# Editing a nanobody against a Bacillaceae DUF1499 protein

The starting design was a 114-residue nanobody (VHH) set against a DUF1499 domain-containing protein from Bacillaceae. All structures were predicted, and every effect reported here rests on a computed assessment of the interface, not on measurement.

Target sequence: MSKSYHGVKDGQLAECPNSPNCVSTQTEKSDKQMQPLPFTGDLAETRRRLKQILNDMDRTSIEMETDTYIHAIVTTKLLRFKDDIEFYLDEQEGLVHFRSASRVGYSDLGVNRKRMENISELYQRRNEEEKA

Starting nanobody: QVQLQESGGGLVQAGGSLRLSCAASGSINTNYMLGWYRQAPGKQREFVAISNNGYENQAGSVKGRFTISRDNAKNTVYLQMNSLEPEDTAVYYCNVFAKAGRYWGQGTQVTVSA

Numbering is sequential along each chain and follows no antibody scheme. Binder Met33 (CDR1) and Phe97 (CDR3) covered a largely nonpolar target patch around Pro36 and Leu95, with binder Ile50 (CDR2) alongside. Further along CDR2, Tyr55 and Asn57 hydrogen-bonded to the backbone of target Phe39 and Gly41, and Asn53 to target Gln124 in a helix. Framework residues Tyr37 and Phe47 held the target's Gln92–Glu93 loop, where binder Arg102 (CDR3) formed a salt bridge with Glu93.

Each round edited the reference, meaning the best design up to that point.

## Round 1: N53S and R102I

With N53S and R102I, the design ranked far lower than the start and was dropped. It could not be placed reliably, so its contacts were unknown. Isoleucine cannot replace the salt bridge to target Glu93, and serine may have been too short to reach target Gln124.

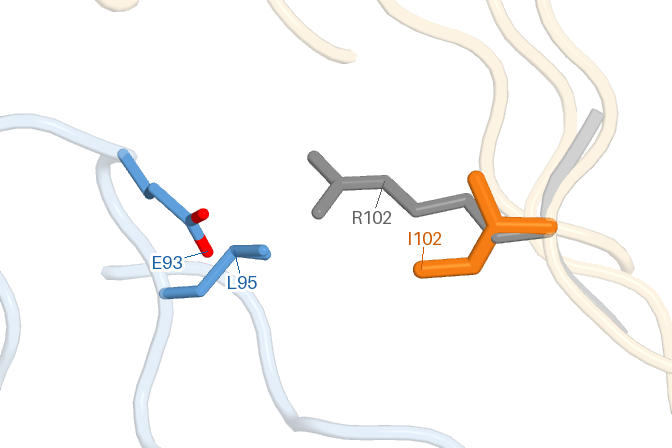
R102I laid onto the earlier pose near target Glu93 and Leu95, with the old side chain gray, the new one orange and target residues blue. These views use one predicted model apiece and draw its polar contacts as dashes; only those that persist from model to model count as bonds in the text.

## Round 2: E56L and F97R

Computed binding fell sharply with E56L and F97R, and the start remained the reference. No dependable pose emerged. Binder Glu56 in CDR2 had lacked a steady partner, whereas Phe97 had rested on target Gln35, Pro36 and Leu95. Putting a charge on that patch was the likelier problem, though this was not tested alone.

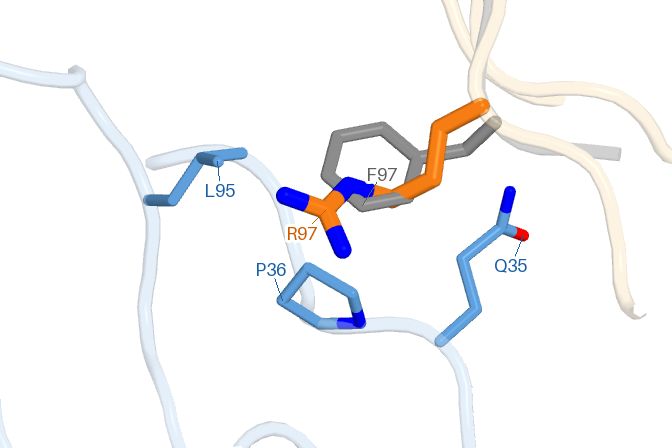
F97R beside target Gln35, Pro36 and Leu95.

## Round 3: M33N and F97H

The pair M33N and F97H was predicted to be strongly deleterious and was discarded. Binder Asn33 exchanged methionine's broad packing for a hydrogen bond to the backbone of target Pro36, and the new histidine touched only that proline. Both positions lost target Leu95. New contacts from CDR2 did not compensate, suggesting that this patch needed nonpolar cover.

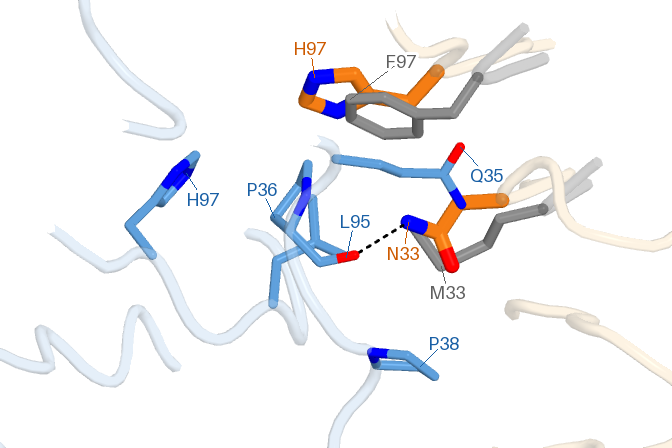
M33N and F97H with target Gln35, Pro36, Pro38 and Leu95.

## Round 4: M33W, Y55N and R102M

Combining M33W, Y55N and R102M made the nanobody much less likely to bind, by the model, and none was kept. Its placement was uncertain. Tryptophan may have crowded the space that methionine had filled, asparagine offered less surface to target Thr40 and Asn127, and the charge facing target Glu93 was gone.

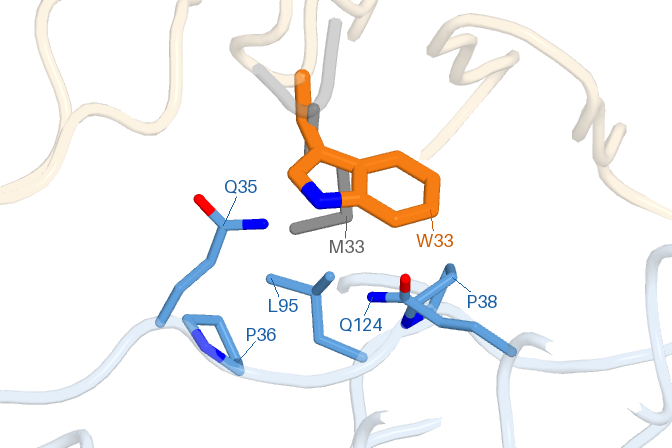
M33W laid onto the earlier pose, among target Gln35, Pro36, Pro38 and Leu95.

## Round 5: N52Y and F97Y

With N52Y and F97Y, the design ranked higher and became the reference. In CDR2, Asn52 had only grazed the target, whereas Tyr52 lay against target Pro38 and Gln124 and hydrogen-bonded to Gln35. Binder Tyr97 kept the packing on target Pro36 and Leu95, but not on Gln35. Elsewhere, binder Met33 reached target Leu37, while Tyr55 lost its hydrogen bonds to target Phe39 and Thr40. The ring at position 52 plausibly filled unused space, although the two edits were not separated.

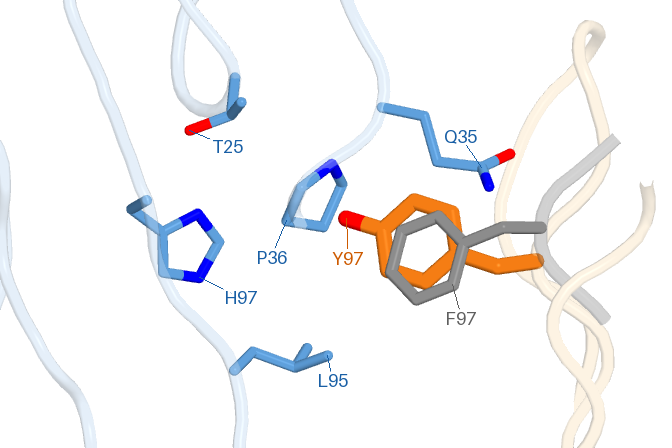
F97Y near target Gln35, Pro36, Leu95 and His97.

## Round 6: G54R, Y55I and K99S

Computed binding went up with G54R, Y55I and K99S, and all three were carried forward. Binder Gly54 had made no steady contact, but Arg54 formed a salt bridge with target Glu128. Tyr55 had been resting on target Asn127 and Lys131, and its branched replacement settled among target Pro38, Thr40, Tyr123, Gln124 and Asn127. Ser99 in CDR3 merely brushed target Gln35, to which binder Tyr52 lost its hydrogen bond. Charge pairing and a closer fit between the target's loop and helix may both have contributed.

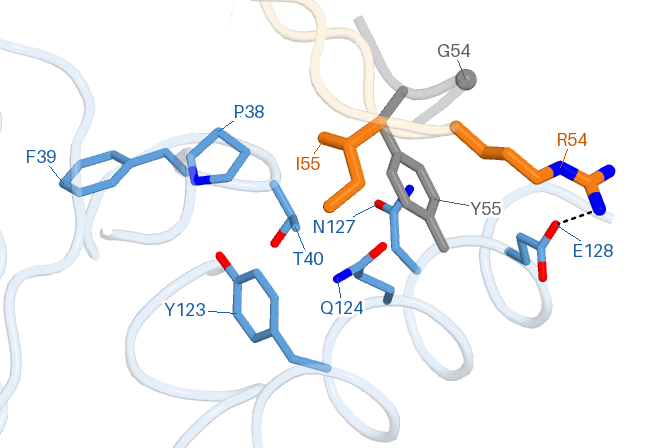
Y55I and G54R with target Pro38, Thr40, Tyr123, Gln124, Asn127 and Glu128.

## Round 7: N31R and I50T

The variant carrying N31R and I50T ranked lower than the round 6 reference and was set aside. Position 31 in CDR1 kept its backbone hydrogen bond to target Gln35. Binder Ile50 had packed against target Pro38 and Gly94, while the smaller, more polar threonine scarcely reached Pro38. That lost packing was the more apparent explanation.

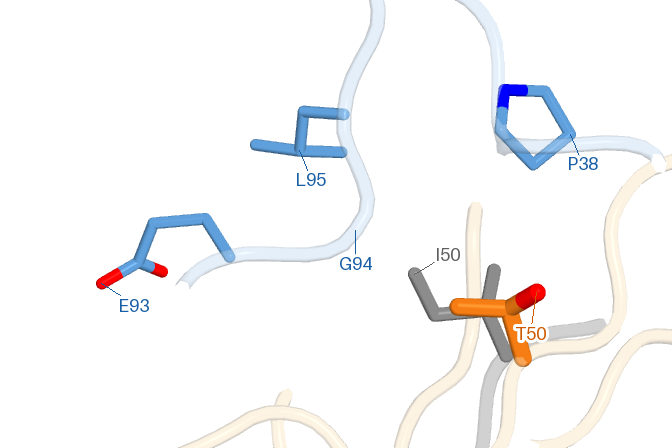
I50T near target Pro38, Gly94 and Leu95.

## Round 8: M33F and R102H

Together, M33F and R102H sent computed binding far down, leaving the reference unchanged. Binder Phe33 retained target Leu95 and met Pro38 instead of Leu37. Binder His102 replaced the salt bridge to target Glu93 with a hydrogen bond and packing. Meanwhile, binder Ile50 lost target Pro38 and Ile55 lost target Thr40, so the rigid phenyl ring may have displaced its neighbors.

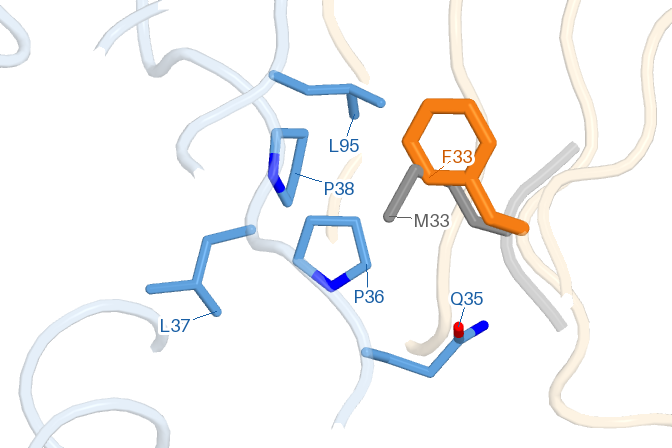
M33F among target Pro36, Leu37, Pro38 and Leu95.

## Round 9: Y52F and N53L

The edits Y52F and N53L were predicted to be roughly neutral and were not adopted. Binder Phe52 lay on target Gln35 and Pro38 as tyrosine had, suggesting that the hydroxyl mattered little. Leu53 packed against target Gln124 where asparagine had hydrogen-bonded, and binder Tyr97 gained a backbone hydrogen bond to target Gln35.

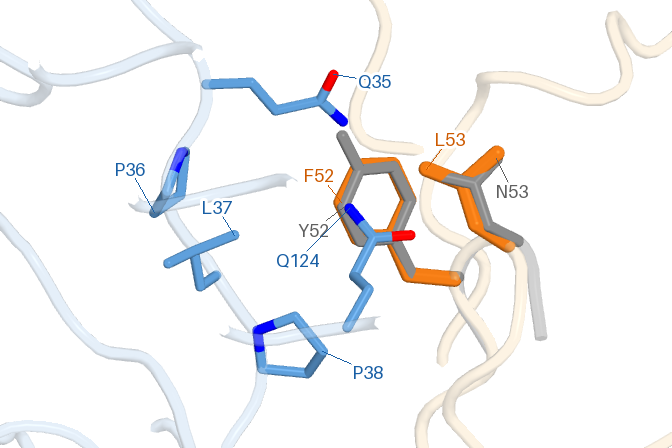
Y52F and N53L beside target Gln35, Pro38 and Gln124.

## Round 10: E56S and R102S

By the model, E56S with R102S left the nanobody less likely to bind, so the reference stood. Binder Glu56 had only a marginal contact with target Lys131 to lose. Ser102, however, gave up the salt bridge to target Glu93 and found no other partner. That loss probably outweighed a restored hydrogen bond from binder Tyr52 to target Gln35.

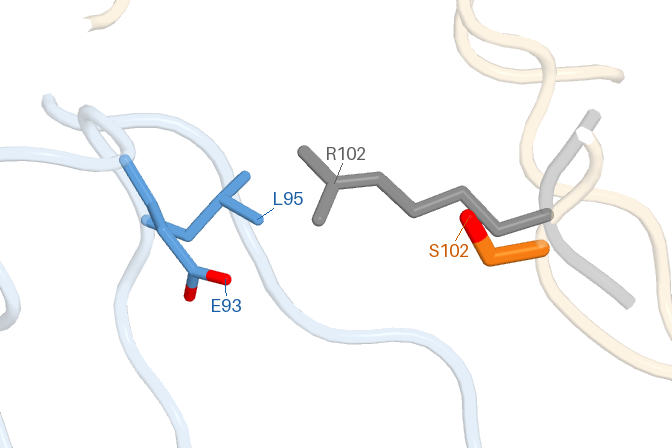
R102S near target Glu93 and Leu95.

## Round 11: I55L and R102G

After I55L and R102G, the design ranked much lower and was dropped. Binder Leu55 kept most of isoleucine's contacts but missed target Thr40, and Gly102 offered nothing to target Glu93. Glycine may also have loosened CDR3, but its share of the decline could not be separated from leucine's.

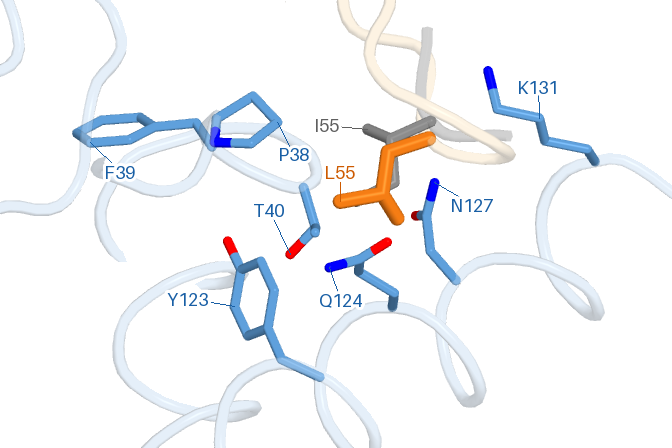
I55L among target Pro38, Thr40, Tyr123, Gln124 and Asn127.

## Round 12: M33R, R54F and I55T

A large drop in computed binding followed M33R, R54F and I55T, and none was retained. With no trustworthy pose, any explanation rested on chemistry. The edits put a charge where methionine had met target Leu37 and Leu95, removed the partner of target Glu128, and made the closely packed binder position 55 smaller and more polar.

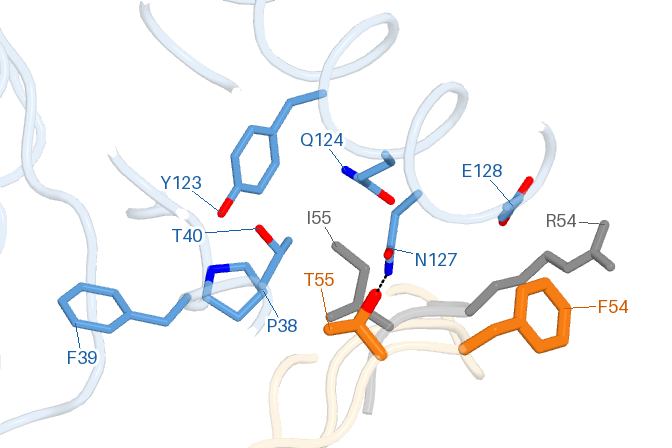
I55T and R54F with target Pro38, Thr40, Tyr123 and Glu128.

## Round 13: Y32V, I50V and N57R

The set Y32V, I50V and N57R was predicted to be deleterious and was discarded. Position 32 in CDR1 stayed peripheral. Binder Val50 kept target Pro38 but lost Gly94, and Arg57 kept the hydrogen bond to the backbone of target Gly41 but not that to Phe39. Binder Ile55 also lost target Thr40. These small losses apparently outweighed gains that included a salt bridge from framework Arg45 to target Glu93.

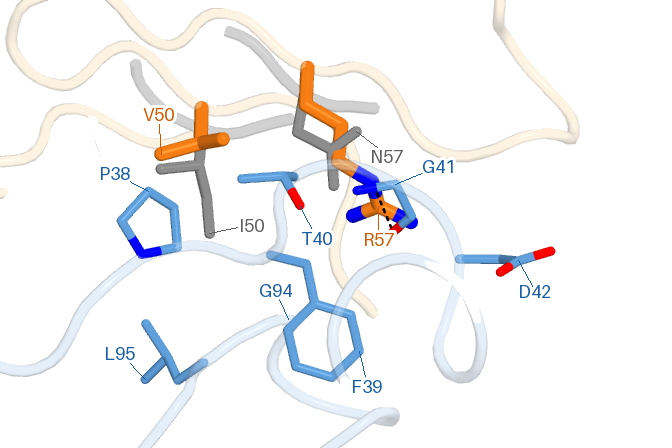
N57R and I50V near target Pro38, Phe39, Thr40, Gly41 and Gly94.

## Round 14: N31D, Y97D and S99A

The model found binding far less likely with N31D, Y97D and S99A, and the round 6 design remained the reference. The variant had no well-defined placement. Binder positions 31 and 99 had met target Gln35 only through the backbone or glancingly. Replacing the ring over target Pro36 with a small, charged aspartate was therefore the likeliest cause.

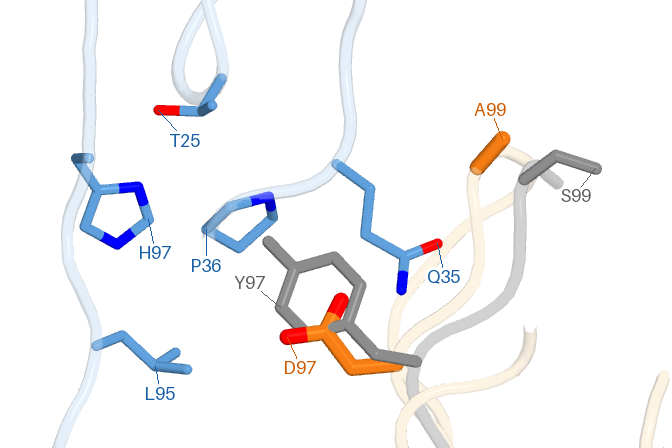
Y97D and S99A laid onto the earlier pose, near target Gln35, Pro36 and Leu95.

## Round 15: N53L and R102H

The variant carrying N53L and R102H ranked higher and became the reference. Binder Leu53 again traded a hydrogen bond for packing on target Gln124, and His102 both hydrogen-bonded to and lay against target Glu93 in place of the salt bridge. Binder Arg54 gained a salt bridge to target Glu121 and a backbone hydrogen bond to Gln124. Each edit had appeared before with a different partner and no gain, so neither could take sole credit. The result did cast further suspicion on M33F in round 8.

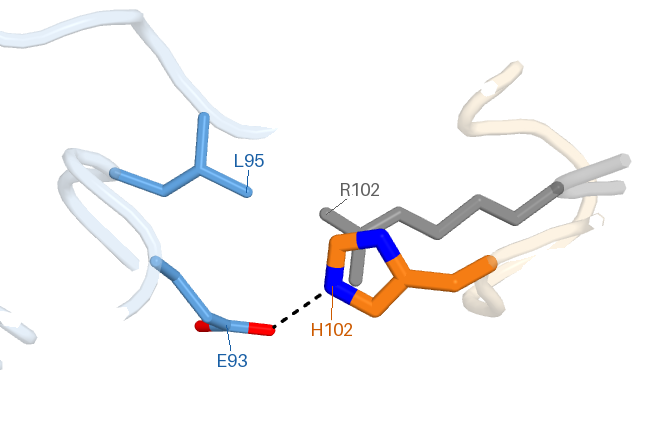
R102H beside target Glu93 and Leu95.

## The combined edits: N52Y, N53L, G54R, Y55I, F97Y, K99S and R102H

The round 15 design was the best overall. It ranked far higher than the start, and its interface was predicted with confidence.

Final nanobody: QVQLQESGGGLVQAGGSLRLSCAASGSINTNYMLGWYRQAPGKQREFVAISYLRIENQAGSVKGRFTISRDNAKNTVYLQMNSLEPEDTAVYYCNVYASAGHYWGQGTQVTVSA

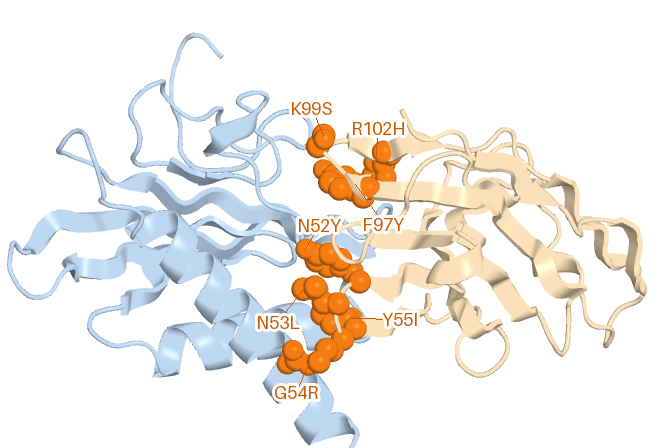
The whole complex, with the target pale blue, the binder pale orange and side chains that differ from the start as orange spheres.

## What the predictions favored

Over target Pro36, Pro38 and Leu95, the predictions favored nonpolar cover of the appropriate size: binder Met33, Ile50 and phenylalanine or tyrosine at 97. Toward the target helix, they favored an aromatic ring at binder position 52, arginine at 54 facing target Glu121 and Glu128, and isoleucine at 55. Leucine at 53 suited this arrangement when paired with His102. At the target loops, the best design kept binder Asn57 for backbone hydrogen bonds, along with framework Tyr37 and Phe47. Target Glu93 appeared to need a partner at binder position 102, either arginine or histidine.

Because edits always came in groups, the cautions are inferences. The predictions argued against charged or small polar residues at binder positions 33 and 97, aromatic bulk at 33, smaller side chains at 50, and any residue at 102 unable to engage target Glu93.